Designing an antibody against a bacterial ferritin-like protein

The target is a bacterial ferritin-like domain-containing protein: DMKESLETASVKEAEGNETAEQMVQSVYDDFTVIAEELKNGMDLADEVGDETTGDMLLAIHQNIEKHNWMLKAYLG

The starting antibody Fv, numbered sequentially along each chain, is: VH: EVQLVQSGGGLVKPGGSLRLSCAASGITSRYYAMSWVRQAPGKGLEWVSVIWGRGTTYYADSVKGRFTISRDNSKNTLYLQMNSLRAEDTAVYYCARLKGLGPFGSAFLYWGQGTLVTVSS VL: DIQMTQSPSSLSASVGDRVTITCRASQSIIFALNWYQQKPGKAPKLLIYAADTLESGVPSRFSGSGSETEFTLTISSLHPDDFATYYCQQFYDPSSATFGQGTKVEIK

Predicted complex (target, then binder):
Amino acid sequence: DMKESLETASVKEAEGNETAEQMVQSVYDDFTVIAEELKNGMDLADEVGDETTGDMLLAIHQNIEKHNWMLKAYLG
Amino acid sequence: EVQLVQSGGGLVKPGGSLRLSCAASGITSRYYAMSWVRQAPGKGLEWVSVIWGRGTTYYADSVKGRFTISRDNSKNTLYLQMNSLRAEDTAVYYCARLKGLGPFGSAFLYWGQGTLVTVSS
Amino acid sequence: DIQMTQSPSSLSASVGDRVTITCRASQSIIFALNWYQQKPGKAPKLLIYAADTLESGVPSRFSGSGSETEFTLTISSLHPDDFATYYCQQFYDPSSATFGQGTKVEIK
């Protein structure tokens, strides 16, 4: 009946929104871990004098930070 | 364990020059943005300059053309060359290393203890 | 340049009080707002970054909120160690950072 259909749709809509927020939070957390590993890699590149690798890692890290800023805005 | 050790301050006459130094230990500063922030006696904090990890520099309008930020990665050391000093440049100067590597949400995480610069006749 | 205005300039409070400091930006900085604590003769200490994220080692009685142009630092229950001057700061524009004028929190 109509009432059960509306209640079912409402539950599915809520679950969908929660899943999207959970996915965004998961990506944000993963990017945070990746950013830390990139910092460690840059430290190693500096120790061995590999400026090219260090510069590449820095560029990737800056892109990760940019994306995390956007994800944080979504998460509110 | 992480330290930013500052040196190079002192008393100087108007029109004079000084170079401030900030040596980092316990962390690499190679890829991180570094900044100078000053505080005149009894006043608030004023940002002075930044050098980003890929070498781009920016300056506050009040010091543009007179101050130069630079770094020597082999010594893990940040510098501020201050020329044409004026009385209003009198302040404690802090160096700081930023928390993030990119521009978004950048905060000053590690701070030196400060170096007094006095510009007086 | 982005101007940062803090309110109040100073306040008097007792241990245990809830303290609220506000910071307003002259244009939107999304959440690029940081809070610092400074005690006399010492360098500033980072408390909050990205408007609401507590820096490691900072007591949980400190919290930040806000976005766009209006931001708040809250100390839920003031401790003796919290009497200090507090600054907000933006670095949204990578070419220019700006601090608020500071808020001095004094013992009543």
């Amino acid at each position: 009946d109509m009432k059960e259909s509306l209640e079912t749709a409402s539950v599915k809509e809520a679950e969908g929104n929660e899943t999207a927020e959970q996915m965004v939070q998961s990506v944000y957390d993963d990017f945070t871990v990746i950013a830390e590993e990139l910092k460690n890699g840059m430290d190693l590149a500096d120790e061995v004098g590999d400026e090219t690798t260090g510069d590449m890692l820095l560029a990737i890290h800056q892109n990760i930070e940019k994306h995390n800023w956007m994800l944080k805005a979504y998460l509110g | 364990e992480v330290q930013l050790v500052q040196s190079g301050g002192g008393l100087v006459k108007p029109g004079g020059s000084l170079r401030l130094s900030c040596a980092a230990s316990g962390i690499t500063s190679r890829y991180y943005a570094m900044s100078w922030v000053r505080q005149a006696p009894g006043k608030g904090l004023e940002w002075v300059s930044v050098i980003w990890g890929r070498g781009t520099t920016y300056y506050a309008d009040s010091v543009k053309g007179r101050f130069t930020i630079s770094r020597d990665n082999s010594k893990n050391t940040l510098y501020l060359q201050m020329n044409s000093l004026r009385a209003e440049d009198t302040a404690v100067y802090y160096c700081a290393r930023l928390k993030g590597l990119g521009p978004f949400g950048s905060a000053f995480l590690y701070w030196g203890q400060g170096t007094l610069v006095t510009v007086s006749s | 340049d982005i101007q940062m205005t803090q309110s109040p300039s100073s306040l008097s409070a007792s241990v245990g009080d809830r303290v609220t400091i506000t910071c307003r930006a002259s244009q939107s900085i999304i959440f690029a707002l940081n809070w610092y604590q400074q005690k006399p003769g010492k360098a500033p200490k980072l408390l909050i970054y990205a408007a609401d994220t507590l820096e490691s080692g900072v007591p949980s009685r400190f919290s930040g909120s806000g976005s766009e142009t209006e931001f708040t630092l809250t100390i839920s229950s003031l401790h003796p160690d919290d009497f200090a001057t507090y600054y907000c700061q933006q670095f949204y524009d990578p070419s220019s950072a700006t601090f608020g004028q500071g808020t001095k929190v004094e013992i009543k």

All structures and binding effects here come from computation rather than experiment.

The first trial swaps heavy-chain Pro103 to Leu and light-chain Phe31 to Tyr. The proline has no consistent target contact, while the phenylalanine rests against target Trp69, Lys72 and Ala73. Predicted binding is stronger, and the pair becomes the baseline. Leu103 reaches target Gln62, and Tyr31 keeps the ring's contacts while adding a hydrogen bond to the Trp69 backbone. These gains apparently outweigh backbone hydrogen bonds lost at heavy-chain Leu101, Gly102 and Phe104, though neither swap can be credited alone.

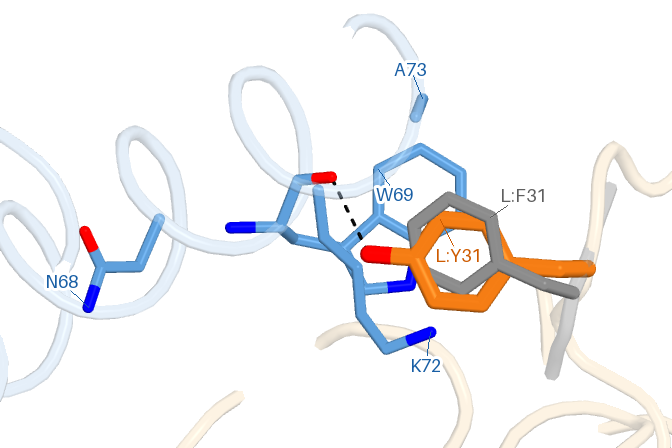
Light-chain Phe31 to Tyr, with the old side chain gray, the new one orange, and target Asn68, Trp69, Lys72 and Ala73 blue. Dashes in these pictures mark polar contacts in a single prediction; the text counts only contacts that most of the models share.

Next comes heavy-chain Gly102 to Lys, where the glycine only grazes target Glu65. The variant is less likely to bind, by the model. Lysine lies against Glu65 without forming a salt bridge, and heavy-chain Arg30 loses contact with target Asp46. The loop may need glycine's flexibility more than a complementary charge.

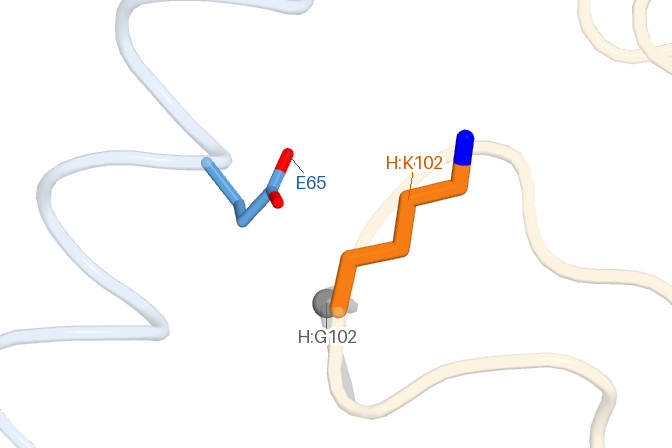
Heavy-chain Gly102 to Lys, beside target Glu65.

The third trial changes heavy-chain Tyr31 to Thr. This tyrosine touches target Met42, Asp46, Gly54 and Leu58 and hydrogen bonds to the Met42 backbone. Predicted binding weakens. Threonine keeps only the packing with Met42 and Leu58, while heavy-chain Arg30 and Leu101 lose Asp46 and Leu58, respectively. A short side chain probably cannot cover this largely nonpolar patch as a ring does.

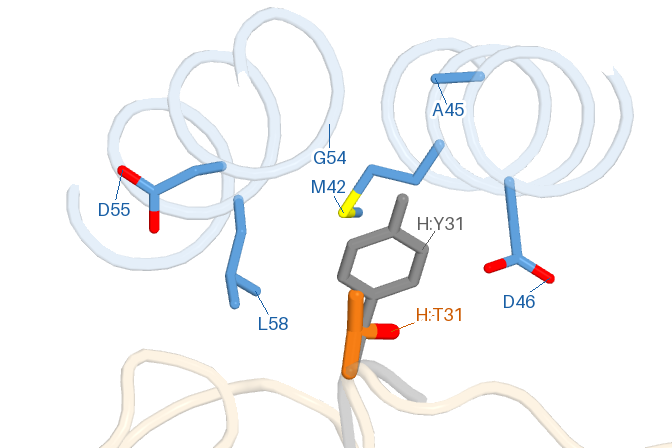
Heavy-chain Tyr31 to Thr, among target Met42, Asp46, Gly54 and Leu58.

Light-chain Tyr31 to Leu replaces the ring that meets target Trp69, Lys72 and Ala73. The result is weaker predicted binding. Leucine merely brushes Lys72 and has no hydroxyl for the Trp69 backbone, and heavy-chain Arg30 again loses target Asp46. Hydrophobicity alone seems insufficient here.

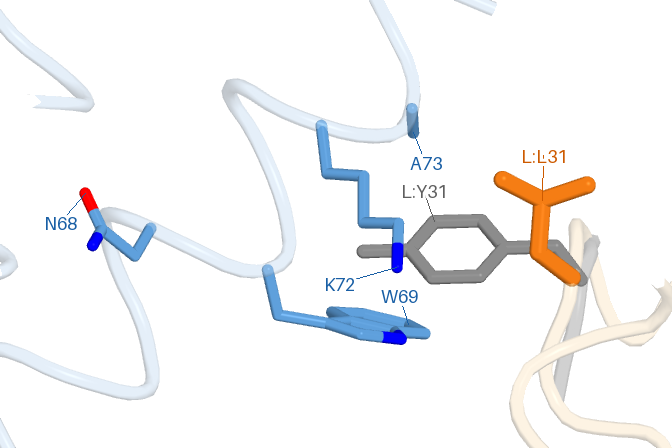
Light-chain Tyr31 to Leu, near target Trp69, Lys72 and Ala73.

Heavy-chain Gly105 to Asp alters a residue in faint contact with target Trp69. By the model, this design is far less likely to bind. It has no reliable pose, so contacts cannot explain the result, but the loop may lack room for a side chain here.

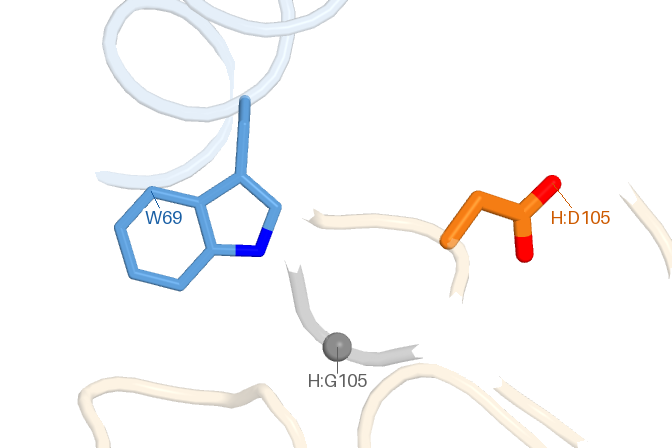
Heavy-chain Gly105 to Asp near target Trp69, with the variant overlaid on the baseline's pose.

The sixth trial combines heavy-chain Gly53 to Arg with heavy-chain Arg54 to Tyr. Gly53 just reaches target Leu58, while Arg54 forms a salt bridge with target Asp55 and lies along Leu58 and Ala59. Predicted binding is much weaker, and the antibody cannot be placed with confidence. Crowding at position 53 or a poorly fitting ring at 54 could be responsible.

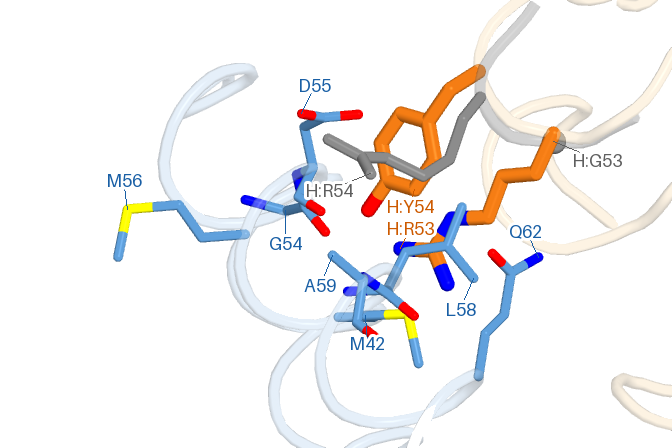
Heavy-chain Gly53 to Arg and Arg54 to Tyr, overlaid on the baseline's pose near target Asp55, Leu58 and Ala59.

Heavy-chain Arg54 to Tyr is then paired with light-chain Ala50 to Pro. The arginine bridges to target Asp55, and the alanine lightly touches target Lys72. The model finds binding far less likely and settles on no dependable pose. Tyrosine is common to this trial and the previous one, which makes it a suspect, but proline could also distort its own loop.

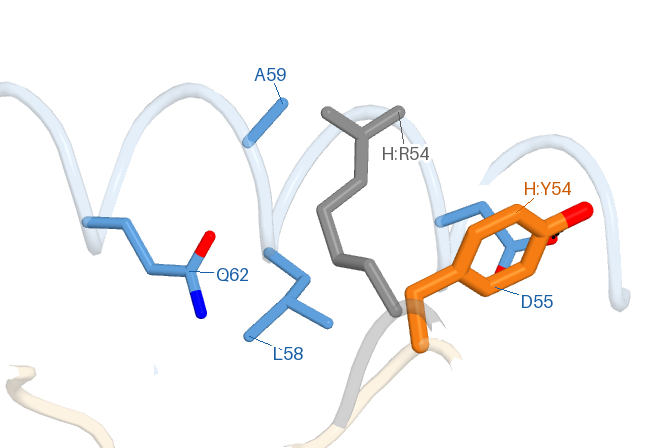
Heavy-chain Arg54 to Tyr, with target Asp55, Leu58, Ala59 and Gln62.

Heavy-chain Ala33 to Gly removes a methyl group from a residue with no lasting target contact. Predicted binding strengthens, and the swap joins the baseline. Glycine makes no regular contact either, and heavy-chain Arg30 and Tyr31 stop packing against target Asp46. The contacts do not explain the gain, though the loop may settle differently.

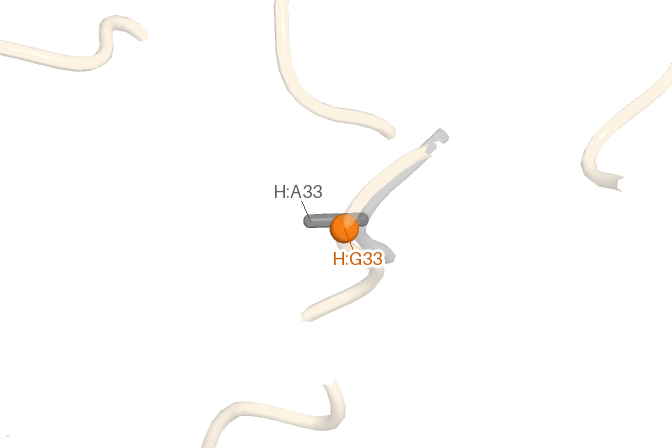
Heavy-chain Ala33 to Gly, with no target residue close enough to show.

The ninth trial swaps heavy-chain Gly53 to Ala and Gly105 to Ala. These glycines skim target Leu58 and Trp69, respectively. Predicted binding is far weaker. The alanines keep the same faint contacts, but heavy-chain Arg54 loses its salt bridge to target Asp55 and its contact with Ala59, while heavy-chain Arg30 picks up target Glu51. Even a methyl group may disturb loop shape at one or both sites.

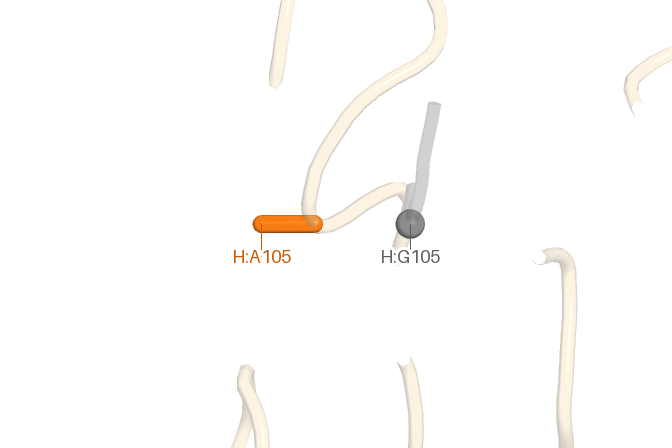
Heavy-chain Gly105 to Ala, with the baseline antibody overlaid on the new pose and no target residue near enough to show.

Heavy-chain Tyr31 to Thr now comes with heavy-chain Leu101 to His. Tyr31 covers target Met42, Gly54 and Leu58, while Leu101 meets Met42, Leu58 and His61 and hydrogen bonds through its backbone to Gln62. The pair is much less likely to bind, by the model. Histidine keeps leucine's partners and adds target Lys39, while threonine loses Gly54. More polar residues probably suit this patch poorly, although histidine is not tested alone.

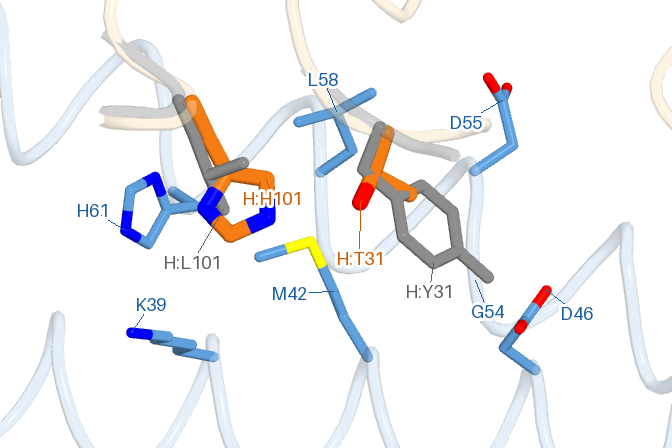
Heavy-chain Tyr31 to Thr and Leu101 to His, around target Lys39, Met42, Leu58 and His61.

Heavy-chain Tyr31 to Phe takes only the hydroxyl off the ring over target Met42, Gly54 and Leu58. Predicted binding comes out weaker. Phenylalanine retains those contacts and adds target Asp46, while the salt bridge to target Asp55 passes from heavy-chain Arg54 to Arg30. Leaving Arg54 without that partner may be the cost.

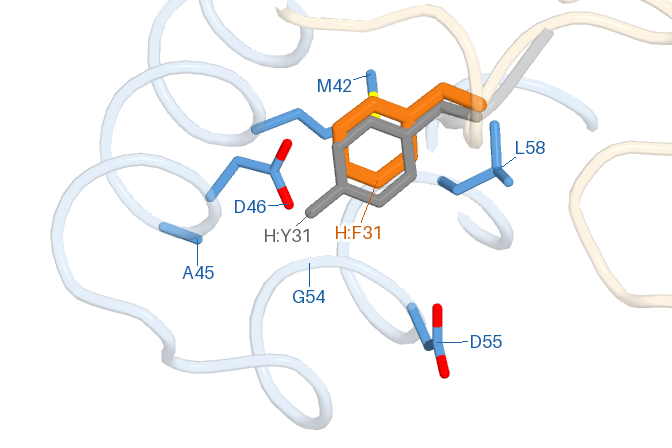
Heavy-chain Tyr31 to Phe, among target Met42, Asp46, Gly54 and Leu58.

The twelfth trial, heavy-chain Gly102 to Arg, returns to the glycine at the edge of target Glu65. Binding is less likely, by the model. Like lysine, arginine leans on Glu65 without a salt bridge, again suggesting that a nearby opposite charge does not make up for losing glycine.

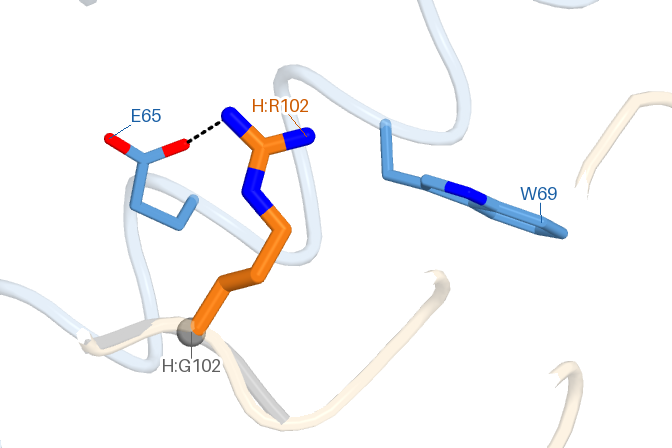
Heavy-chain Gly102 to Arg, beside target Glu65 and Trp69.

Heavy-chain Tyr32 to Ile replaces a residue that hydrogen bonds to target Lys39. Predicted binding becomes much weaker. Isoleucine finds no stable contact, and target Asp55 again trades heavy-chain Arg54 for Arg30, which also bonds to the backbone of target Glu51. Tyrosine's reach and polar tip likely help hold this loop in place.

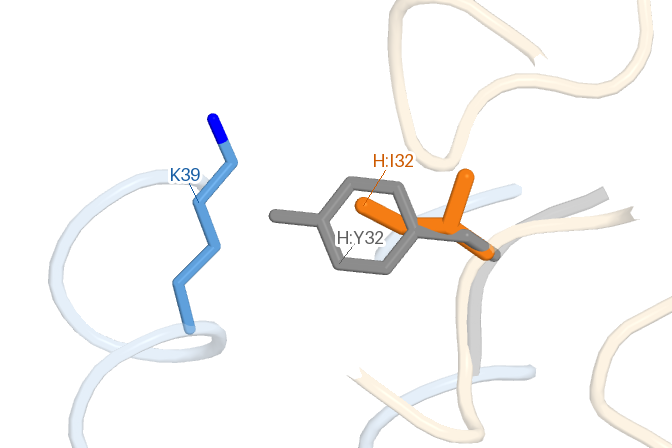
Heavy-chain Tyr32 to Ile, near target Lys39.

Heavy-chain Arg30 to Asn changes a residue that, in the current baseline, forms a salt bridge with target Asp46. The model makes this variant far less likely to bind and gives it no trustworthy pose. Asparagine, shorter and neutral, presumably cannot engage this acidic region as arginine does.

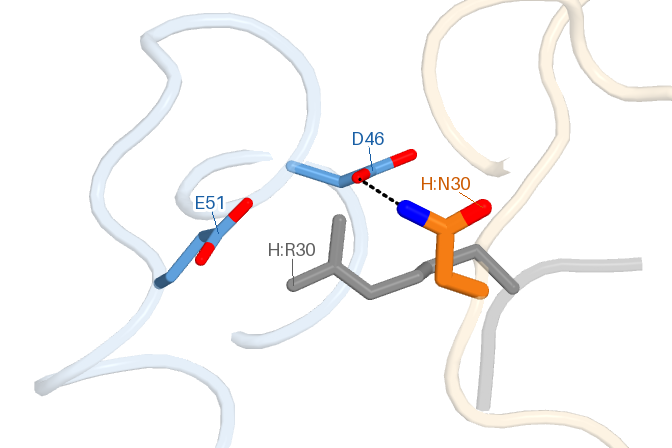
Heavy-chain Arg30 to Asn, with target Asp46 and Glu51.

The fifteenth trial joins heavy-chain Tyr31 to Phe with heavy-chain Arg54 to Leu. Tyr31 sits on target Met42, Gly54 and Leu58, while Arg54 pairs with Asp55 and touches Leu58 and Ala59. Predicted binding is stronger, and both swaps enter the baseline. Phe31 adds target Asp46, Leu54 fits against Asp55, Leu58 and Ala59, and heavy-chain Arg30 bonds to Asp55 and the backbone of target Glu51. Since Phe31 alone weakens predicted binding, Leu54 makes the difference in this setting. With Arg30 serving Asp55, leucine plausibly preserves the packing without leaving an unpaired charge.

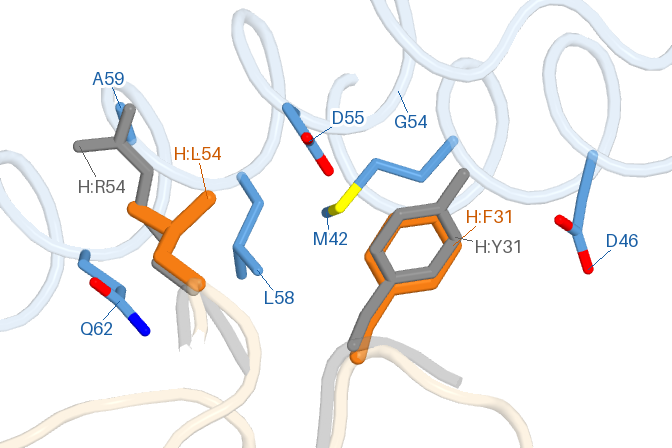
Heavy-chain Tyr31 to Phe and Arg54 to Leu, around target Met42, Asp46, Asp55, Leu58 and Ala59.

Heavy-chain Gly102 to Leu puts a nonpolar side chain where glycine brushes target Gln62 and Glu65. Predicted binding is weaker. Leucine contacts target Glu65 and Trp69, but heavy-chain Leu101 loses its backbone hydrogen bond to Gln62. With charged and nonpolar replacements both falling short, glycine's small size or backbone freedom probably matters.

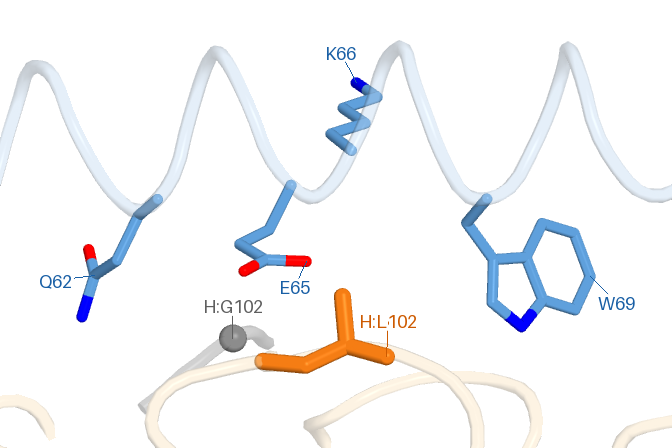
Heavy-chain Gly102 to Leu, near target Gln62, Glu65, Lys66 and Trp69.

The best design overall comes from the fifteenth trial and carries heavy-chain Phe31, Gly33, Leu54 and Leu103, plus light-chain Tyr31. Its predicted binding is much stronger than the starting antibody's, with moderate confidence in the modelled interface.

Its sequence is: VH: EVQLVQSGGGLVKPGGSLRLSCAASGITSRFYGMSWVRQAPGKGLEWVSVIWGLGTTYYADSVKGRFTISRDNSKNTLYLQMNSLRAEDTAVYYCARLKGLGLFGSAFLYWGQGTLVTVSS VL: DIQMTQSPSSLSASVGDRVTITCRASQSIIYALNWYQQKPGKAPKLLIYAADTLESGVPSRFSGSGSETEFTLTISSLHPDDFATYYCQQFYDPSSATFGQGTKVEIK

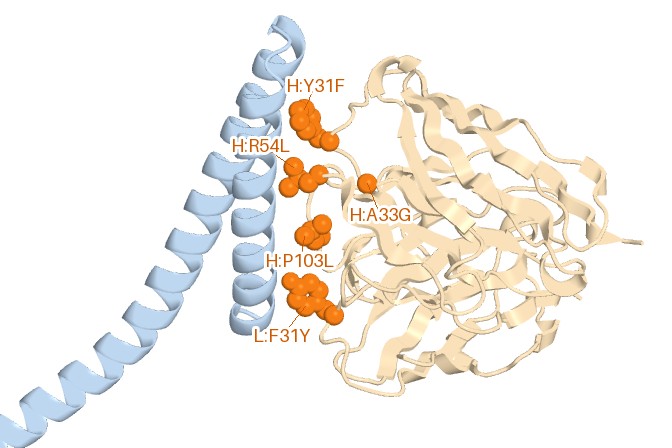
The final complex, with the target pale blue, the antibody pale orange, and side chains that differ from the start as orange spheres.

Against this target, the predictions favor covering two helical patches. Around target Met42 and Leu58, they prefer an aromatic ring at heavy-chain 31 and leucine at heavy-chain 101, with Phe31 favored when Leu54 accompanies it. Around target Trp69, they prefer light-chain Tyr31, which offers both a ring and a hydrogen bond. Heavy-chain Phe104 and light-chain Ile30 and Tyr92 also contact Trp69, though none is varied, and heavy-chain Leu103 meets target Gln62 between the patches.

The favored polar anchors are heavy-chain Arg30, long and positive beside target Asp46 and Asp55, and heavy-chain Tyr32, reaching target Lys39. The predictions also favor glycine at heavy-chain 33, 102 and 105, and possibly 53, despite little direct contact. They argue against bulky or charged replacements at heavy-chain 102 and 105, against smaller nonaromatic residues at position 31 of either chain and, on the evidence of paired swaps only, against tyrosine at heavy-chain 54.